The target is a CoA-binding domain-containing protein.

Target sequence: MAYQFQNPSQHVIFDYVKRAKTIAIVGLSARKETAAYDVAQVLQSAGYKIIPVNPRAVGDEILGETVYARLQDIPEHIDIVDVFRRSDFLADVARDFIETDADVFWAQLGLQSQEAEKILRFAGCDQIVMNKCLKIEYLKLN

Starting minibinder: QLLKKPEEITEEQLEMLWLIMSNNYAYEDGEEDEEGEIFYLSLEQFKEMVKNGKIEELMRSFEKNGGYEAMQAVLQ

Co-folded model of the target and the binder:
Amino acid sequence: MAYQFQNPSQHVIFDYVKRAKTIAIVGLSARKETAAYDVAQVLQSAGYKIIPVNPRAVGDEILGETVYARLQDIPEHIDIVDVFRRSDFLADVARDFIETDADVFWAQLGLQSQEAEKILRFAGCDQIVMNKCLKIEYLKLN
Amino acid sequence: QLLKKPEEITEEQLEMLWLIMSNNYAYEDGEEDEEGEIFYLSLEQFKEMVKNGKIEELMRSFEKNGGYEAMQAVLQ
């Protein structure tokens, strides 16, 4: 009845986290009190390359990294796209995602979208995580 | 549905609730984070609100905004 995204197994999720080197974070701002900033800071301290995606912060740096307006503007490979946008914006992020060579679409804890899942799977993008915090999964693994 | 007492909520559960609420707070469609004044609490500020008995009121507001089921699962 109600949509509930079915995540891959815990072993698959841990594999995504172990293999990743570069994480694009959608919805990351310079506001240090935000959830996105907290997660980004922890992951950066752990050795991941963090690429902020925020159309309202282009021209600035966040955590010492250049900010891009869209996923498609990032000039390098992205292992995980970690999304901090309300569920009703996830489909828009998915439309950007399928135009890149990024591997994993990851909607943060409390977020999920049937429309985003349909867009991703129709495009052949089947590495999807929703309703999980990337920081929390990293910490469980390590 | 039994709500936990504030002192029975672990630090991990508090952080998960904070993440869910932060990620699900409503703002104007198409408006970017200028409306961040609606729910821009640090984790520490959020913990203080919970200690002051505000958790039930905050959770009730999410029955219409999304994330409520995820928060209930955290408190299981």
């Amino acid at each position: 009845m109600a949509y509930q995204f079915q995540n891959p197994s815990q072993h698959v999720i841990f594999d995504y986290v172990k293999r990743a080197k570069t994480i694009a974070i959608v919805g990351l701002s310079a506001r240090k009190e935000t959830a996105a900033y907290d997660v980004a800071q922890v992951l950066q301290s752990a050795g991941y390359k963090i690429i902020p995606v925020n159309p309202r912060a282009v021209g600035d740096e966040i955590l010492g990294e250049t900010v891009y307006a869209r996923l498609q503007d990032i000039p390098e490979h992205i292992d995980i796209v970690d999304v901090f946008r309300r569920s009703d914006f996830l489909a828009d992020v998915a439309r950007d995602f399928i135009e890149t060579d990024a591997d994993v679409f990851w909607a943060q804890l409390g977020l999920q979208s049937q429309e985003a899942e349909k867009i991703l799977r129709f495009a052949g993008c089947d590495q999807i995580v929703m309703n999980k915090c990337l920081k929390i999964e990293y910490l469980k693994l390590n | 549905q039994l709500l936990k007492k504030p002192e029975e909520i672990t630090e991990e559960q508090l952080e998960m609730l904070w993440l869910i609420m932060s990620n699900n707070y409503a703002y104007e469609d198409g408006e970017e984070d200028e409306e961040g004044e609606i729910f821009y609490l640090s984790l520490e500020q959020f913990k203080e609100m919970v200690k002051n008995g505000k958790i039930e009121e905050l959770m009730r507001s999410f029955e219409k905004n999304g994330g409520y089921e995820a928060m209930q699962a955290v408190l299981q």

No experiments stand behind these structures or binding outcomes; all are predictions.

## Round 1: Y25→A

With Y25→A, predicted binding came out stronger than for the starting design. This loop tyrosine had only grazed target R86, and alanine made no stable contact. Along the binder's first helix, however, W18 gained contact with target D38, while S22 settled against target A35 and hydrogen-bonded to its backbone. Removing the ring may have let the helix seat better. The edit was kept.

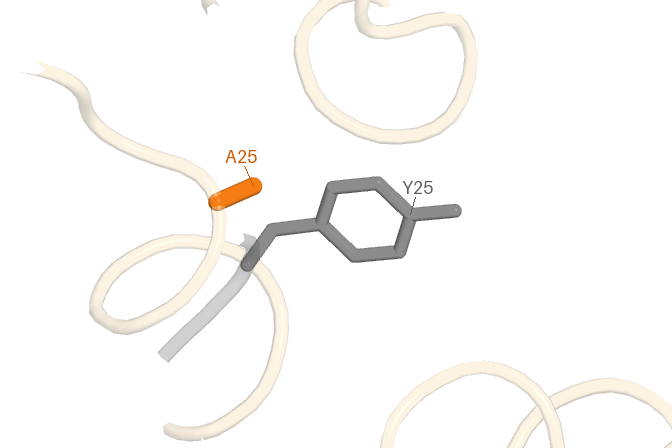
Y25→A, with the old side chain gray and the new one orange; target residues, blue in close-ups, are too distant to appear here. These views use one predicted model apiece and draw its polar contacts as dashes; the text goes by what most predictions agree on, which may be fewer bonds.

## Round 2: N24→H

For N24→H, computed binding was far lower than for the best design so far. Histidine preserved this first-helix position's hydrogen bond to the backbone of target G110 and added contact with L111, while the binder's loop gained contacts with target R85 and R56. Those gains don't explain the drop, and the edit was discarded.

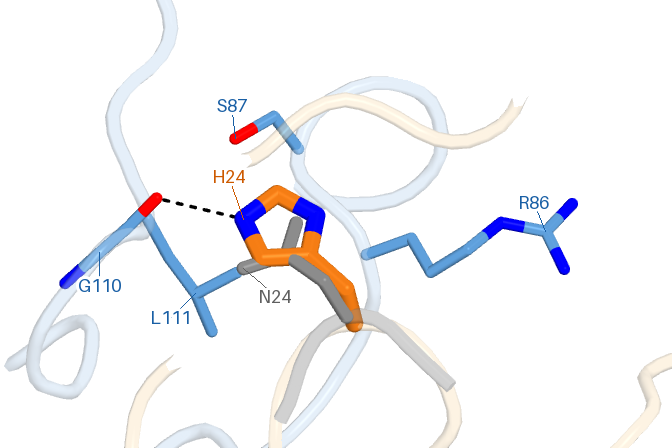
N24→H beside target R86, S87, G110 and L111.

## Round 3: M16→V, A26→Y, E28→Y

The model flagged M16→V, A26→Y and E28→Y together as an affinity loss. Valine still touched target L109. In the binder's loop, Y26 hydrogen-bonded to the backbone of target G27, and Y28 traded a salt bridge with target R85 for broad packing. Binder S22, meanwhile, lost its hold on target A35. The new rings may have shifted the helix, but no edit can be blamed individually. None was kept.

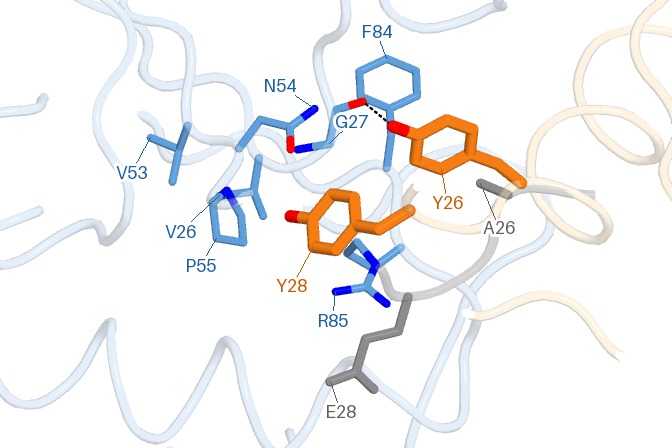
E28→Y and A26→Y near target G27, N54, P55 and R85.

## Round 4: N24→Q, A26→L, E32→D

What N24→Q, A26→L and E32→D did to predicted binding was weaken it sharply. Glutamine retained the bond to target G110, leucine rested against target F84 and R85, and binder position 32 stayed off the interface. Binder S22 again lost target A35. A longer side chain at 24 may have displaced the helix, though this round didn't isolate it. All three were dropped.

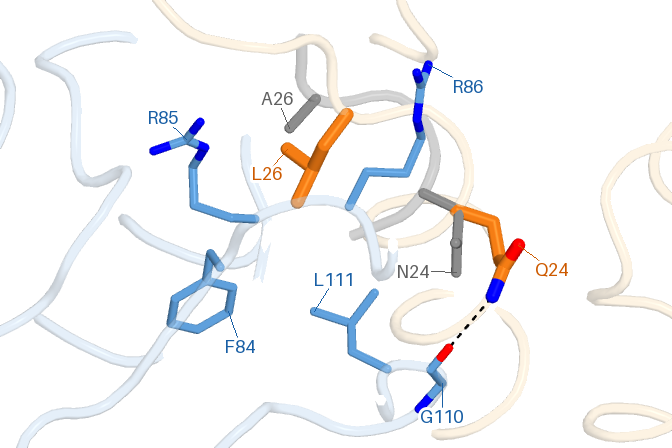
N24→Q and A26→L with target F84, R85, R86, G110 and L111.

## Round 5: L19→Q

The model said L19→Q left binding about as strong as in the best design so far. Leucine, on the first helix, had nestled against target A35, L109 and C133; glutamine kept A35 and C133. This largely nonpolar patch apparently tolerated a polar side chain of similar size. With nothing gained, L19 stayed.

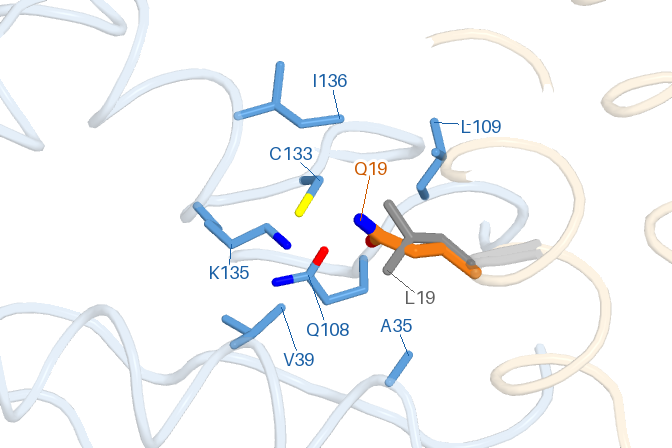
L19→Q among target residues including A35, L109 and C133.

## Round 6: N23→K, D33→Q, F39→R

The variant with N23→K, D33→Q and F39→R showed greatly reduced binding in the prediction and was discarded. It couldn't be placed reliably on the target, so its contacts are unknown. Binder N23 had fitted against target F84 and L111 and hydrogen-bonded to the L109 backbone, whereas loop residues D33 and F39 had no lasting contacts. That makes the long, charged lysine the likeliest suspect.

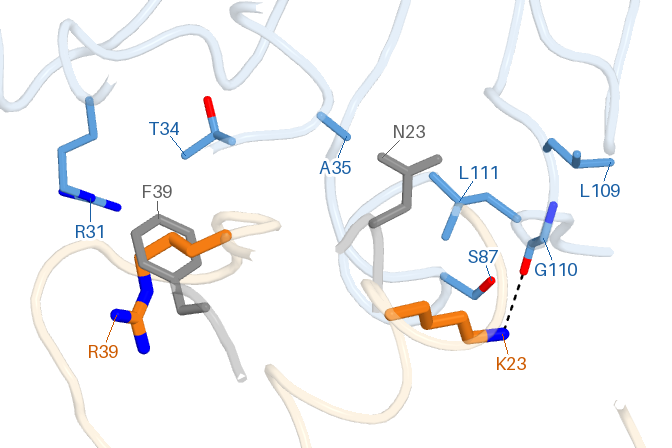
N23→K and F39→R, with target R31, T34, L109 and L111 among the residues drawn.

## Round 7: W18→M, N23→F, E34→D

With W18→M, N23→F and E34→D, predicted binding came out far weaker than for the best design so far, again without a trustworthy structure. Binder W18 had covered target T34, A35 and D38, while E34 had no regular partner. Methionine offers less surface than tryptophan, and phenylalanine's ring cannot replace asparagine's hydrogen bond. Either could have mattered, and the set was dropped.

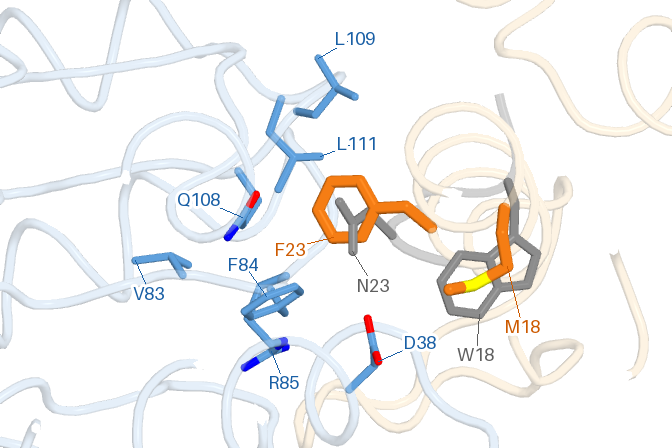
N23→F and W18→M with target D38, F84, L109 and L111.

## Round 8: E28→G

For E28→G, computed binding held about steady. Glycine removed the loop's salt bridge to target R85 and put nothing in its place. The bridge probably contributed little, as is common for charge pairs that compete with water. E28 was retained.

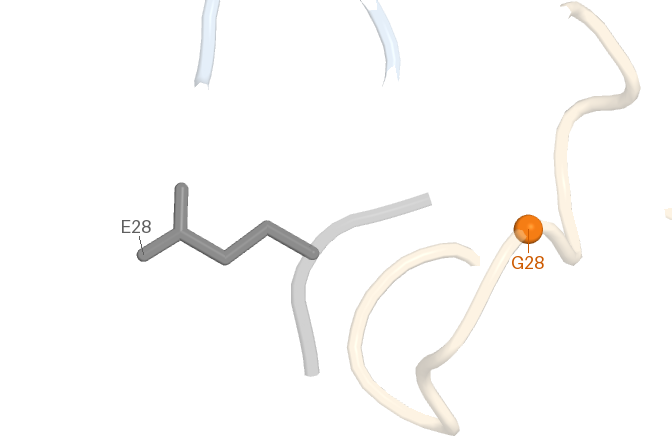
E28→G, with the old binder overlaid on the new pose and no target residue near enough to draw.

## Round 9: Y40→L

Y40→L was flagged as making little difference to predicted affinity. The loop tyrosine had leaned on target R31; leucine reached both R31 and E33, while binder N23 lost contact with target F84. The gain and loss may have offset each other. Y40 stayed.

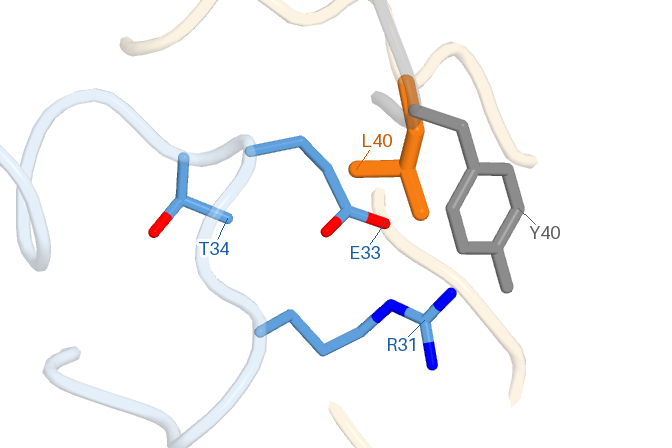
Y40→L beside target R31, E33 and T34.

## Round 10: N23→L, D29→S, S42→R

The effect of N23→L, D29→S and S42→R was to weaken modelled binding severely, leaving no dependable placement. In the binder's loop, D29 had made a backbone hydrogen bond with target R56, and S42 had brushed target E33. Leucine is close to asparagine in size but lacks its amide, which hints that binder position 23 needs hydrogen bonding as well as fit. The accompanying edits leave that unproven, and none was kept.

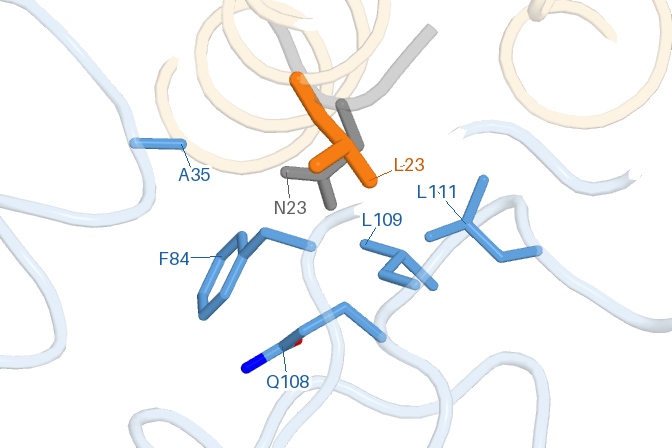
N23→L with target A35, F84, Q108, L109 and L111.

## Round 11: A26→G, Y27→R, E34→L

According to the model, A26→G, Y27→R and E34→L left binding roughly unchanged. Binder position 27 gave up its packing against target R86 and only skimmed F89, but glycine gained a backbone hydrogen bond to R86, perhaps compensating. Binder position 34 remained unengaged. These loop edits weren't carried forward.

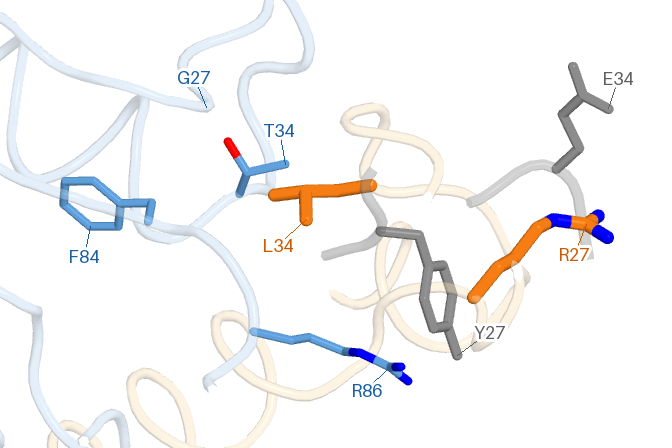
Y27→R and E34→L near target G27, T34, F84 and R86, with the old binder overlaid on the new pose.

## Round 12: M16→L, E28→Q, E32→L

The variant carrying M16→L, E28→Q and E32→L showed reduced predicted binding and was set aside. Binder position 16 still met target L109, and position 32 still had no partner. Glutamine lost the salt bridge to target R85, but glycine had lost it harmlessly in round 8. Replacing the flexible methionine may have mattered more, though the contacts don't settle it.

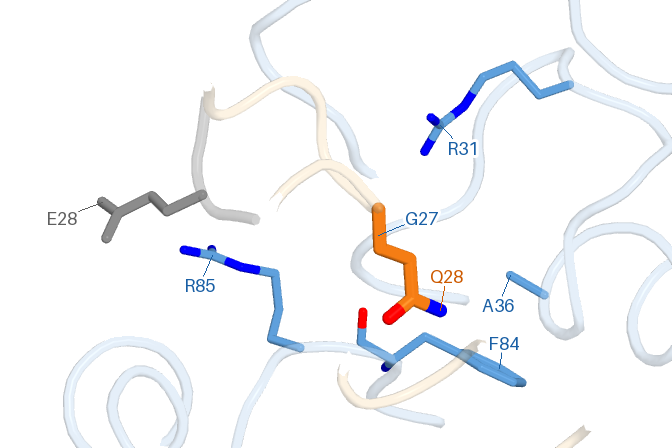
E28→Q near target R31, F84 and R85, with the old binder superimposed on the new pose.

## Round 13: D29→N, I38→K, A70→F

With D29→N, I38→K and A70→F, predicted binding came out stronger than for the best design so far. On the binder's fourth helix, alanine had scarcely reached target G110 and N131; phenylalanine lay against both, plus Q112. In the loop, position 29 switched from target R56 to R85, while position 38 stayed out of contact. Filling space with an aromatic ring is a plausible source of the gain, but it wasn't tested alone. All three edits were kept.

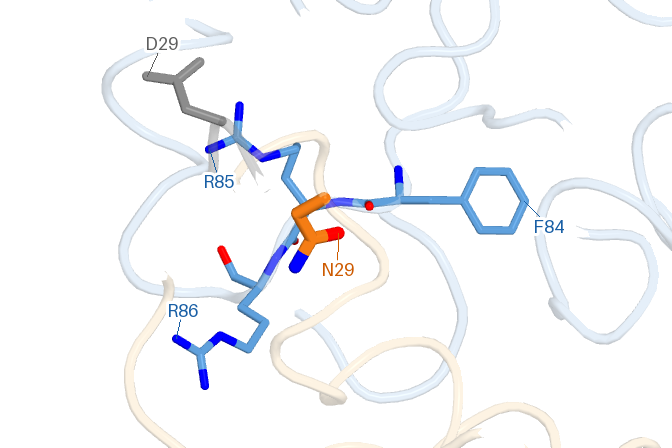
D29→N beside target F84, R85 and R86, with the old binder overlaid on the new pose.

## Round 14: Y40→I

For Y40→I, computed binding was lower than for the best design so far. Isoleucine still touched target R31, but binder W18 lost target D38 and binder S22 lost target A35. Since leucine had been tolerated in the earlier design, isoleucine's branching near the backbone may have been the trouble, nudging the helix indirectly. Y40 stayed.

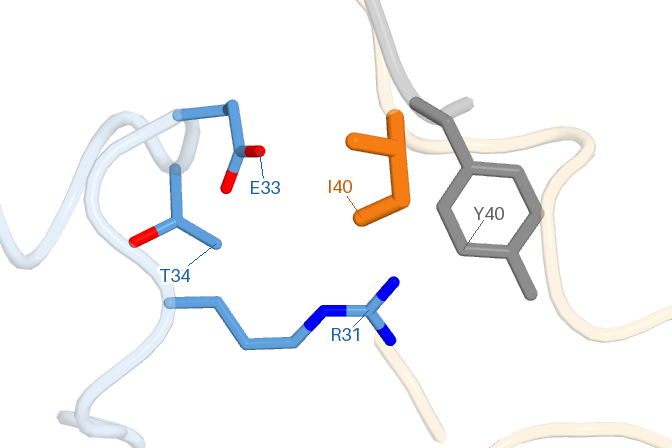
Y40→I next to target R31, E33 and T34.

## Round 15: A26→D, Y40→W, F70→T

The model flagged an affinity loss for A26→D, Y40→W and F70→T. Aspartate packed against target R86 and tryptophan added target T34 to its R31 contact, but threonine only grazed the patch that F70 had covered. Hydrogen bonds from binder S22 to target A35 and binder G30 to target R56 disappeared, as did binder Y27's contact with T34. The losses apparently outweighed the gains, and the set was dropped.

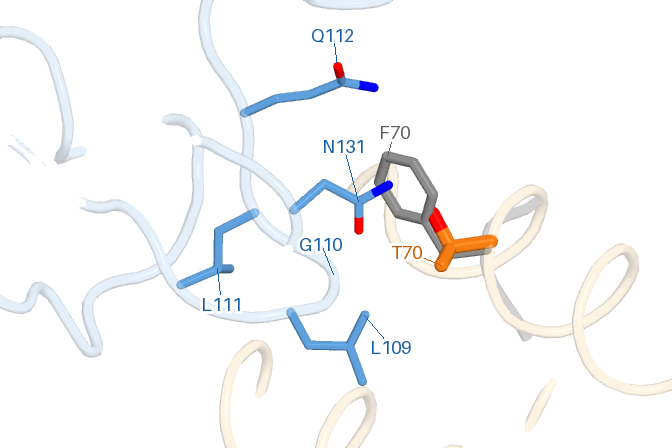
F70→T with target L109, G110, L111, Q112 and N131.

## Round 16: N24→M

What N24→M did to predicted binding was weaken it. Methionine touched target G110 but lost the hydrogen bond to its backbone, and a new bond from binder N29 to target N54 didn't rescue it. Histidine and glutamine variants had kept the G110 bond and still fared badly, so asparagine's compact shape probably mattered too. N24 stayed.

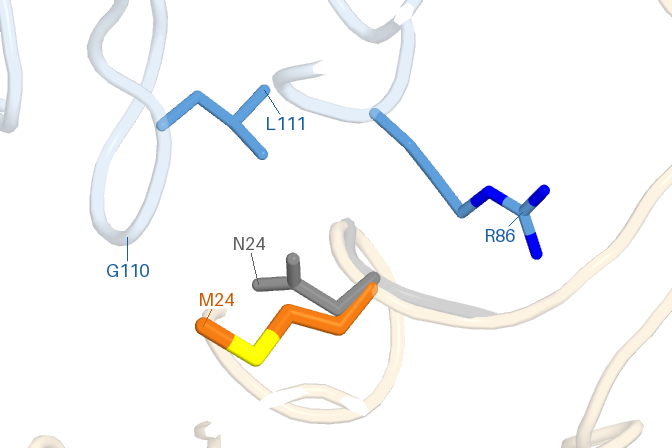
N24→M beside target R86, G110 and L111.

## What this target wants

The best design overall came from round 13 and carried Y25→A, D29→N, I38→K and A70→F. Its interface was modelled confidently, with predicted binding far stronger than at the start.

Final sequence: QLLKKPEEITEEQLEMLWLIMSNNAAYENGEEDEEGEKFYLSLEQFKEMVKNGKIEELMRSFEKNGGYEFMQAVLQ

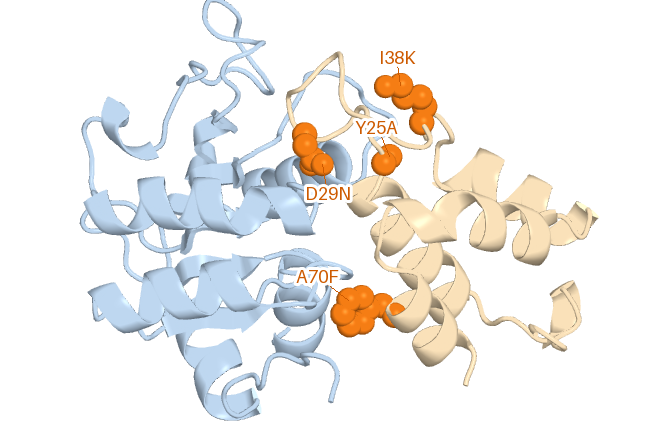
The final complex, with the target pale blue, the binder pale orange and side chains that differ from the start as orange spheres.

The predictions favor an interface built on the binder's first helix. Nonpolar M16, L19 and I20 gather around target L109, although position 19 also accepted glutamine. Binder W18 covers target T34, A35 and D38, and binder E15 pairs with target K135. Small polar side chains, S22, N23 and N24, bond to the target backbone at A35, L109 and G110 respectively. Beyond that helix, the predictions favor alanine over tyrosine at 25 and, less certainly, an aromatic ring at 70 against target G110, Q112 and N131.

They argue against replacing N24 or loosening S22's hold. Replacing M16 or N23 also looks risky, though neither was changed alone. The binder's loop was more forgiving, accepting glycine at 28 and leucine, but not isoleucine, at 40. Extra loop contacts appear to be a poor trade for disturbing the first helix.